The starting design is a 125-residue nanobody (VHH) that rests against a bacterial glycosyltransferase 2-like domain-containing protein through its CDR2 and CDR3 loops. The target sequence may represent just one domain of that protein.

Target sequence: MSPQISIIVPLYNEEKGFRTLTKRLNDIIEKSDISIEVVLIDDGSTDNTPILMKMIALENKKYQCLFLSRNFGHQTALTAGFINSRGTESVFVID

Starting nanobody: QVQLQESGGGTVQPGGSLKLSCSAAPELDLSKSSVGWFRQAPGQEREFVAGIIVKIGFTYYADSVKGRFTISRDNAMNAVYLQMNSVKAEDTAVYYCAASRRLVLSRNEGNYDYWGQGTQVTVSS

Modelled complex:
Amino acid sequence: MSPQISIIVPLYNEEKGFRTLTKRLNDIIEKSDISIEVVLIDDGSTDNTPILMKMIALENKKYQCLFLSRNFGHQTALTAGFINSRGTESVFVID
Amino acid sequence: QVQLQESGGGTVQPGGSLKLSCSAAPELDLSKSSVGWFRQAPGQEREFVAGIIVKIGFTYYADSVKGRFTISRDNAMNAVYLQMNSVKAEDTAVYYCAASRRLVLSRNEGNYDYWGQGTQVTVSS
Repeated sequence: MSPQISIIVPLYNEEKGFRTLTKRLNDIIEKSDISIEVVLIDDGSTDNTPILMKMIALENKKYQCLFLSRNFGHQTALTAGFINSRGTESVFVID
Repeated sequence: QVQLQESGGGTVQPGGSLKLSCSAAPELDLSKSSVGWFRQAPGQEREFVAGIIVKIGFTYYADSVKGRFTISRDNAMNAVYLQMNSVKAEDTAVYYCAASRRLVLSRNEGNYDYWGQGTQVTVSS
């Protein structure tokens, strides 16, 4: 029921790399015997990152998205993601 | 003292291949870690090469090595490997492996707590 692993990813102005990242995350979600959720955190992006995040969350219920009101830095974004994560373990992917 | 040990460095011709190994002492279980490979050429800052979240096999590569290098895991040997193919002169560097028990995969070397001593790779004819 609950995910075993939460993959927590802070994002800031990542529109160019977003599809590559989510393709790799989707591959792990599909291939893993471990139940995985992905928590994406928009750290106040000014490009199309939030739009892309909203789209993938509508397409795939394994994704949870958080949107911060402005750029706070990766530590704050990671904390927000961790607090809202449901997984027994957390893994952090930081760019 | 927790120790990471790189091995497999040496001299290789351009276009050739080399396989690096990163082995950890038993107290540092790589299957519960994120592992990164970094490299430093003379006169350059240390740069990220490749990384893996070992438990789930999620991999991440620097653009400069995509398609040429492959990072992999061997949980039985408590090791991570870097297969270097189609090597170029600009791949000449000291290669370091690094680990994070906080399960942080990052291009930033500051997010890794354990480091090996490095192994030299030299690409020359």

Every structure and outcome described here is a computational prediction, and none has been tested in the laboratory. Residues are numbered sequentially along each chain rather than by an antibody scheme.

In CDR2, Ile53 touches target Val91, Ile56 sits against target Ile7 and Ile28, and Lys55 lies along target Ile5 and Ile34 while forming a salt bridge with target Glu89. The binder's Phe58 covers target Val93 and the helical residues Arg24, Leu25 and Ile28, and its Thr59 hydrogen-bonds to that arginine.

CDR3 runs beside the target's last strand and the short tail that follows. Leu103 and Leu105 make backbone hydrogen bonds with target Phe92, and Leu105 also bonds to the backbone of target Ile94. The side chains of Leu103, Val104, Ser106 and Arg107 contact this same stretch, from target Val91 to Asp95.

## Step 1: p.Val104Pro

Substituting proline for Val104 in CDR3 causes a large predicted loss. The valine rests on target Phe92 and Ile94, whereas the variant cannot be placed reliably on the target. Proline lacks an amide hydrogen and restricts the backbone, so it probably distorts the segment whose flanking residues pair with the target strand.

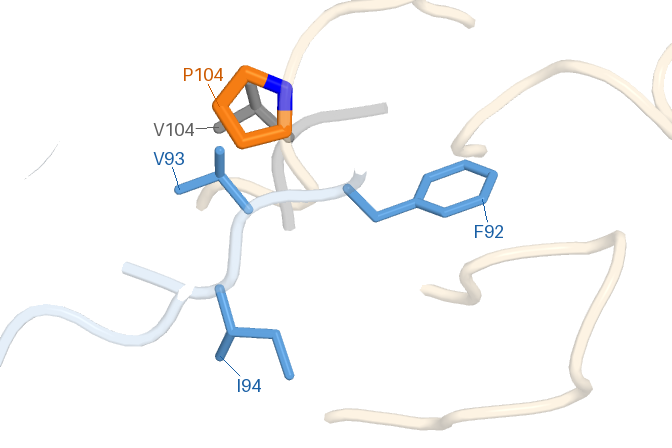
The p.Val104Pro substitution beside target Phe92, Val93 and Ile94, with the old side chain in gray, the new one in orange and target residues in blue. Throughout, dashed lines are the polar contacts of just the one model drawn; the text counts only contacts that most of the models share.

## Step 2: p.Arg102Ser

With serine replacing Arg102 in CDR3, predicted affinity is essentially unchanged, and the starting design remains the running best. Both residues merely graze target Phe92, which suggests that the arginine's length and charge contribute little.

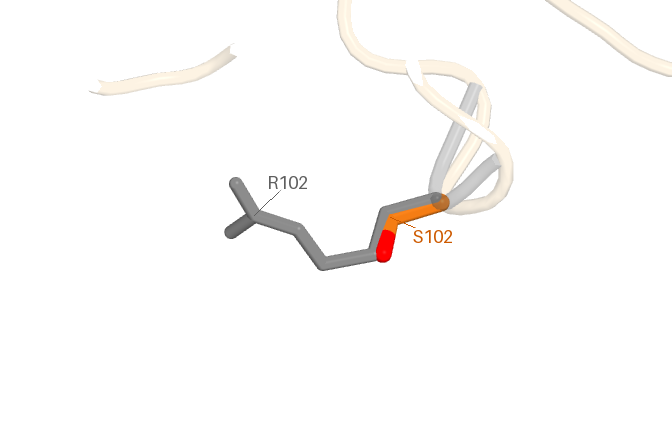
The p.Arg102Ser substitution, with no target residue near enough to be drawn.

## Step 3: p.Leu103Phe

The p.Leu103Phe variant underperforms in silico by a wide margin. In the running best, this CDR3 leucine leans on target Val91 and bonds to the backbone of target Phe92; with phenylalanine, no dependable binding mode emerges. A rigid aromatic ring may be too bulky for a position held so close to the strand.

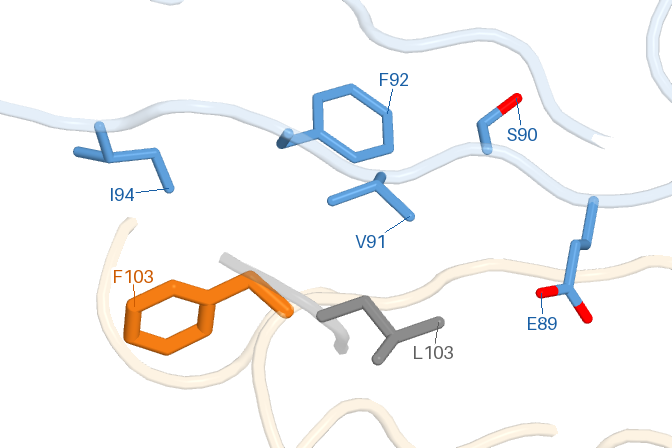
The p.Leu103Phe substitution near target Glu89, Ser90, Val91, Phe92 and Ile94.

## Step 4: p.Ile56Arg

Predicted affinity falls steeply when Ile56 in CDR2 becomes arginine. The isoleucine fits against target Ile7 and Ile28, bridging a strand and a helix, and without it the placement of the nanobody becomes uncertain. The likely cause is that a long, charged side chain is poorly accommodated among these hydrocarbon groups.

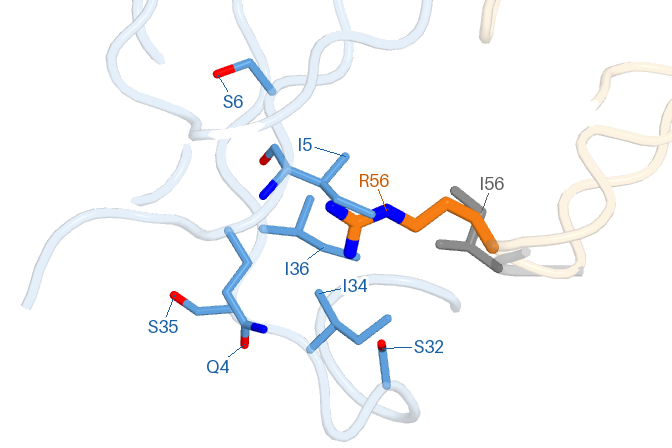
The p.Ile56Arg variant laid onto the earlier design's pose, near target residues including Ile5, Ile34 and Ile36.

## Step 5: p.Arg102Tyr

Tyrosine at binder position 102 brings a predicted loss. The arginine's faint contact with target Phe92 disappears, and the tyrosine finds no lasting partner. Elsewhere, binder Ser106 gains a hydrogen bond to the backbone of target Ile94, but Phe58 loses target Val93 and Val104 loses target Phe92. Since serine is tolerated here, the ring may be disturbing the loop indirectly.

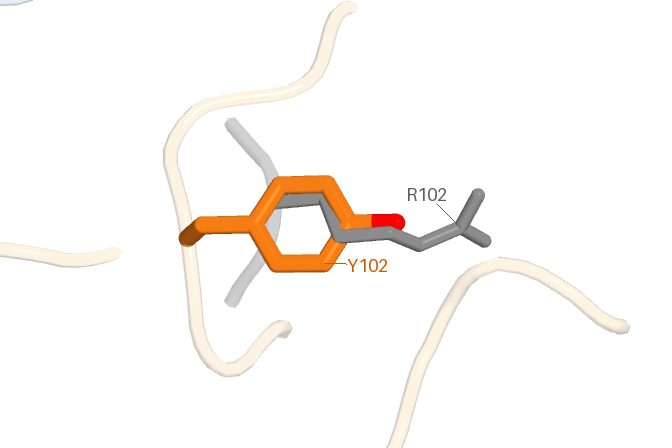
The p.Arg102Tyr substitution, with no target residue within drawing range.

## Step 6: p.Thr59Leu

Exchanging Thr59 in CDR2 for leucine makes no appreciable difference in silico, so the threonine stays. Its two hydrogen bonds to target Arg24, one involving backbone, give way to a glancing contact. Such bonds may be worth little if water can satisfy the same groups.

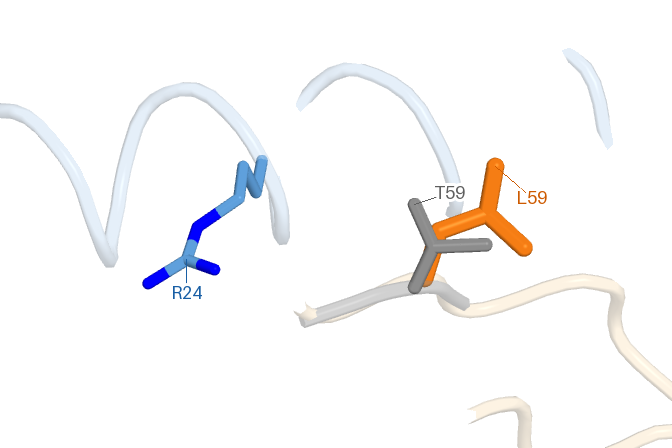
The p.Thr59Leu substitution next to target Arg24.

## Step 7: p.Phe58Tyr

The p.Phe58Tyr variant performs about as well in silico as the running best and is not retained. Tyrosine covers the same target residues as phenylalanine: Arg24, Leu25, Ile28 and Val93. Binder Thr59 loses its bonds to target Arg24, binder Lys66 brings a like charge near that arginine, and Ser106 loses its contact with target Ile94. These shifts have little net effect.

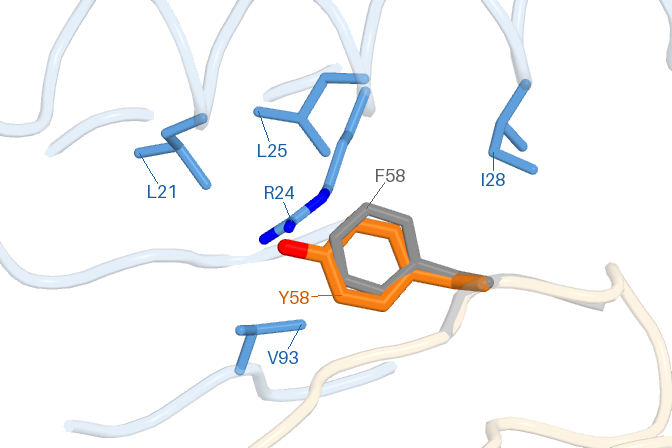
The p.Phe58Tyr substitution among target Leu21, Arg24, Leu25, Ile28 and Val93.

## Step 8: p.Phe58Leu

Leucine in place of Phe58 gives a predicted gain, and this variant becomes the running best. Of the ring's four target partners, the leucine keeps only Ile28, and binder Ser106 also eases away from target Ile94. The contacts do not explain the gain, although they suggest that broad aromatic coverage of the helix is unnecessary.

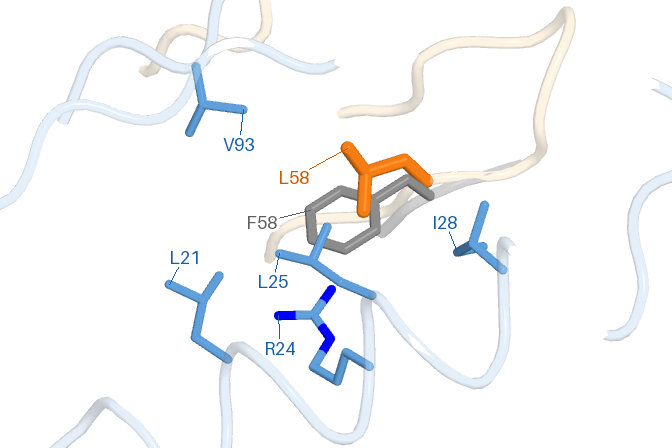
The p.Phe58Leu substitution among target Leu21, Arg24, Leu25, Ile28 and Val93.

## Step 9: p.Asn108Arg

On the Leu58 design, changing Asn108 in CDR3 to arginine leaves predicted affinity level. The asparagine only brushes target Asp95, and the arginine forms no persistent contact despite its complementary charge. Binder Tyr60 also loses a hydrogen bond to the backbone of target Asp95, without evident cost. Asn108 is kept.

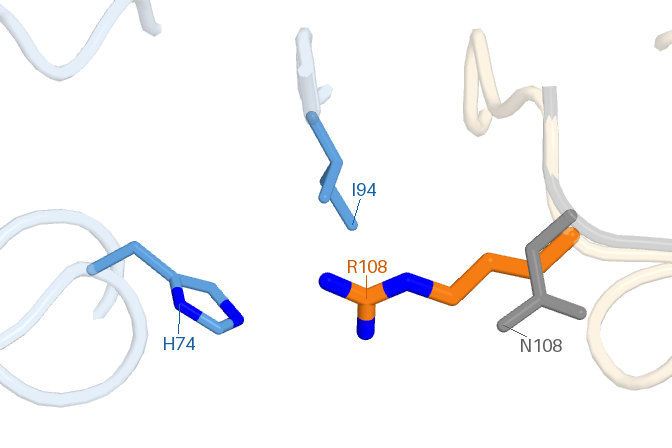
The p.Asn108Arg substitution near target His74 and Ile94.

## Step 10: p.Leu103Met

The p.Leu103Met variant outperforms the running best in silico and replaces it. Methionine preserves the contact with target Val91 and the backbone bond to target Phe92, and additionally reaches target Glu89. The bond from binder Tyr60 to target Asp95 is again lost. A slender, flexible side chain plausibly follows the strand's surface better than leucine, while avoiding the bulk of phenylalanine.

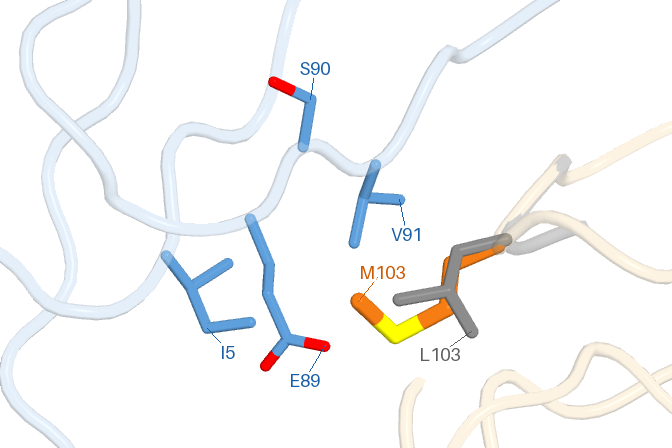
The p.Leu103Met substitution beside target Ile5, Glu89, Ser90 and Val91.

## Step 11: p.Asn108Arg with Met103 present

Repeated on the design carrying Leu58 and Met103, p.Asn108Arg again yields neither a predicted gain nor a loss, and it is not carried forward. Here the asparagine has no stable partner, while the arginine forms a salt bridge with target Asp95. An ion pair at the edge of an interface may only just repay the cost of shedding water and ordering a long side chain.

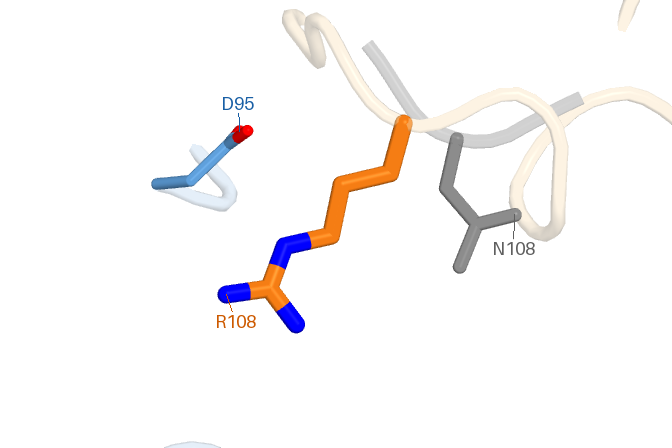
The p.Asn108Arg substitution next to target Asp95.

## Step 12: p.Met103Ile

Predicted affinity falls when isoleucine replaces Met103. The new residue still touches target Val91 but loses target Glu89 and the backbone bond to target Phe92, and the nanobody shifts. Binder Ile56 trades target Ile7 and Ile28 for Ile5, and Lys55 leaves target Ile34, while binder Tyr60 and Lys66 meet target Ile28 and Asp27, respectively. Unlike leucine and methionine, isoleucine branches at the beta carbon, which may crowd the paired backbones.

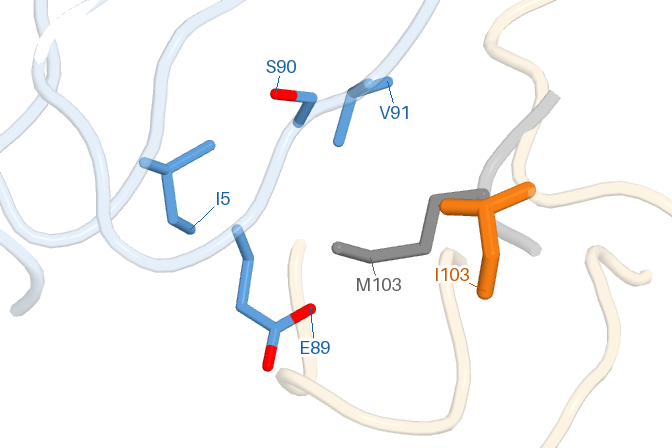
The p.Met103Ile substitution beside target Ile5, Glu89, Ser90 and Val91.

## Step 13: p.Leu58Tyr

Introducing tyrosine at binder position 58, now in place of leucine, is neutral in silico, and Leu58 remains. The ring adds target Arg24, Leu25 and Val93 to the contact with Ile28, while binder Tyr60 gains target Arg24 and Val104 gains target Phe92. Against this, Thr59 loses its backbone bond to target Arg24, Met103 loses target Glu89, and binder Lys66 nears the similarly charged Arg24. These changes may cancel, and the tie cautions that leucine's advantage over a ring may depend on context.

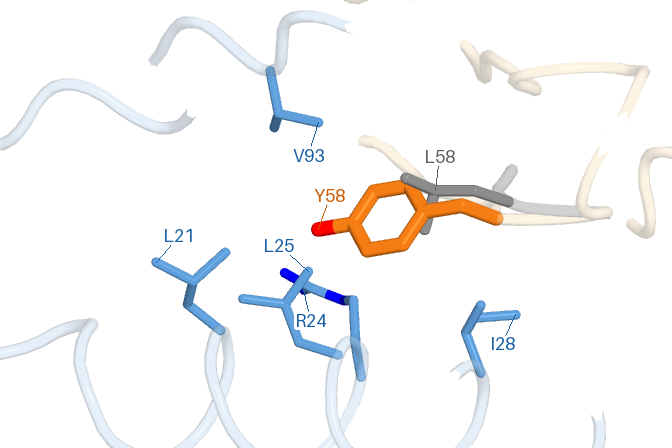
The p.Leu58Tyr substitution among target Leu21, Arg24, Leu25, Ile28 and Val93.

## Step 14: p.Arg102Lys

Predicted affinity holds steady with lysine replacing Arg102, so the running best is unchanged. The marginal contact with target Phe92 vanishes without consequence. As with serine, the position appears to accept another non-aromatic polar residue.

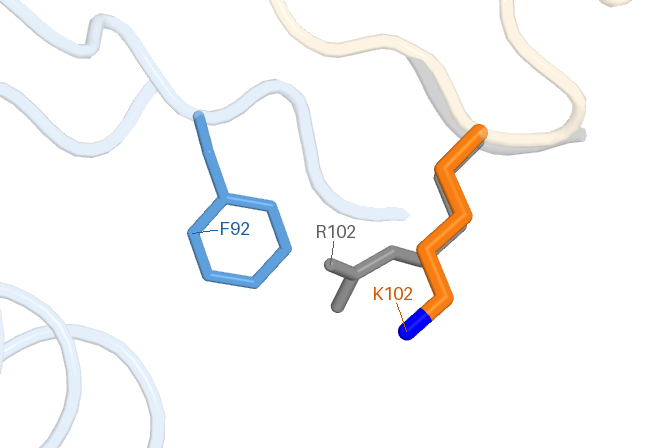
The p.Arg102Lys substitution near target Phe92.

## Step 15: p.Ser106Pro

A large predicted loss follows the substitution of proline for Ser106 in CDR3. The serine has only slight contact with target Ile94, yet the variant has no convincing position on the target. The explanation probably lies in the backbone, since proline could force the adjacent Leu105 out of its hydrogen bonds with target Phe92 and Ile94.

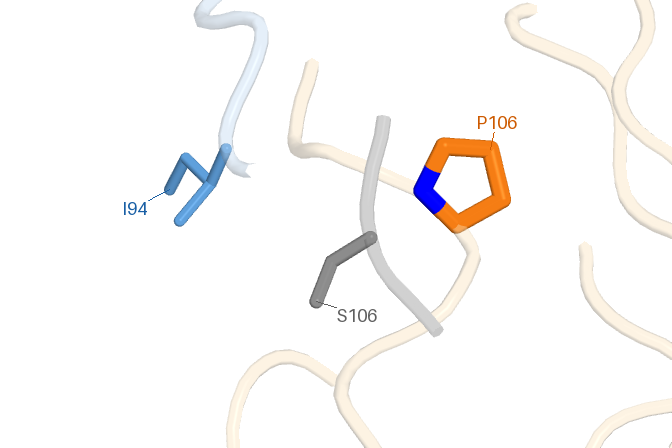
The p.Ser106Pro variant laid onto the earlier design's pose, beside target Ile94.

## Step 16: p.Tyr60Val

When valine replaces Tyr60 in CDR2, predicted affinity rises, and the substitution is kept. The tyrosine lightly touches target Arg24 and Asp95, whereas the valine grazes only Arg24. Elsewhere, binder Leu58 gains contact with target Leu25, and Val104 with target Phe92. Removing a large, weakly engaged ring may let both loops settle more closely.

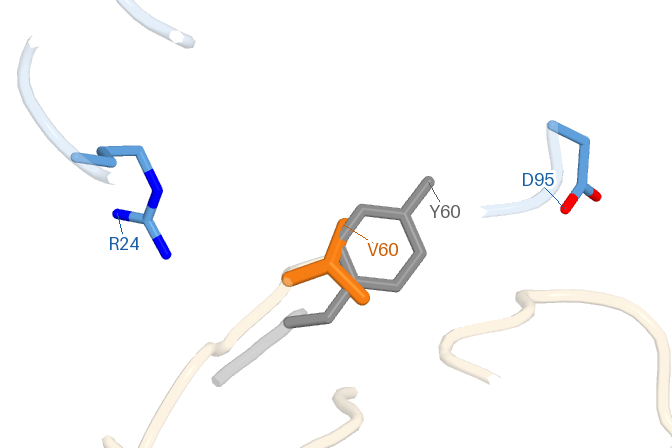
The p.Tyr60Val substitution near target Arg24 and Asp95.

## The resulting design

The best design overall carries p.Phe58Leu, p.Tyr60Val and p.Leu103Met. It far outperforms the starting design in silico, although its interface is predicted with only moderate confidence. The backbone pairing of CDR3 is preserved, and binder Ser106 now hydrogen-bonds to target Asp95.

Final nanobody: QVQLQESGGGTVQPGGSLKLSCSAAPELDLSKSSVGWFRQAPGQEREFVAGIIVKIGLTVYADSVKGRFTISRDNAMNAVYLQMNSVKAEDTAVYYCAASRRMVLSRNEGNYDYWGQGTQVTVSS

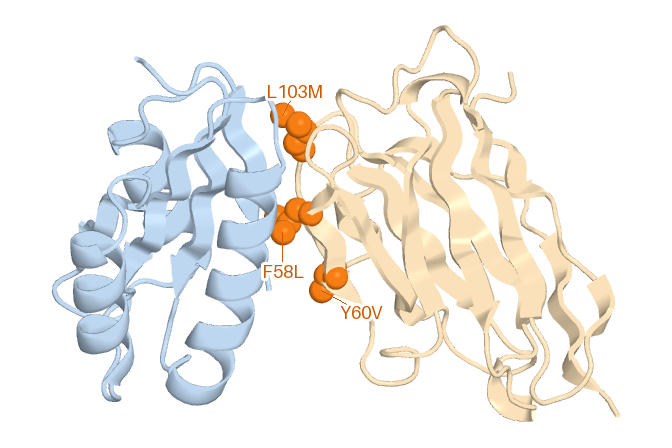
The whole final complex, with the target in pale blue, the binder in pale orange and the side chains that differ from the start as orange spheres.

## What the target wants from a binder

The predictions favor a CDR3 whose residues 103 and 105 pair with the backbone of target Phe92 and Ile94, with valine between them covering those two side chains. At binder position 103, flexible methionine does best, reaching target Glu89 and Val91.

In CDR2, they favor keeping hydrophobic Ile56 against target Ile7 and Ile28. Leucine suffices at binder position 58, facing the target helix, although tyrosine can match it, and compact valine is preferred to tyrosine at position 60. Binder Ile53 and Lys55, with the salt bridge to target Glu89, persist in the final interface, but neither is tested by substitution.

Peripheral polar contacts appear to matter less, since neither removing the bonds from binder Thr59 to target Arg24 nor adding a salt bridge to target Asp95 changes predicted affinity appreciably. The substitutions the predictions advise against are proline at binder position 104 or 106, arginine at 56, phenylalanine or isoleucine at 103, and tyrosine at 102.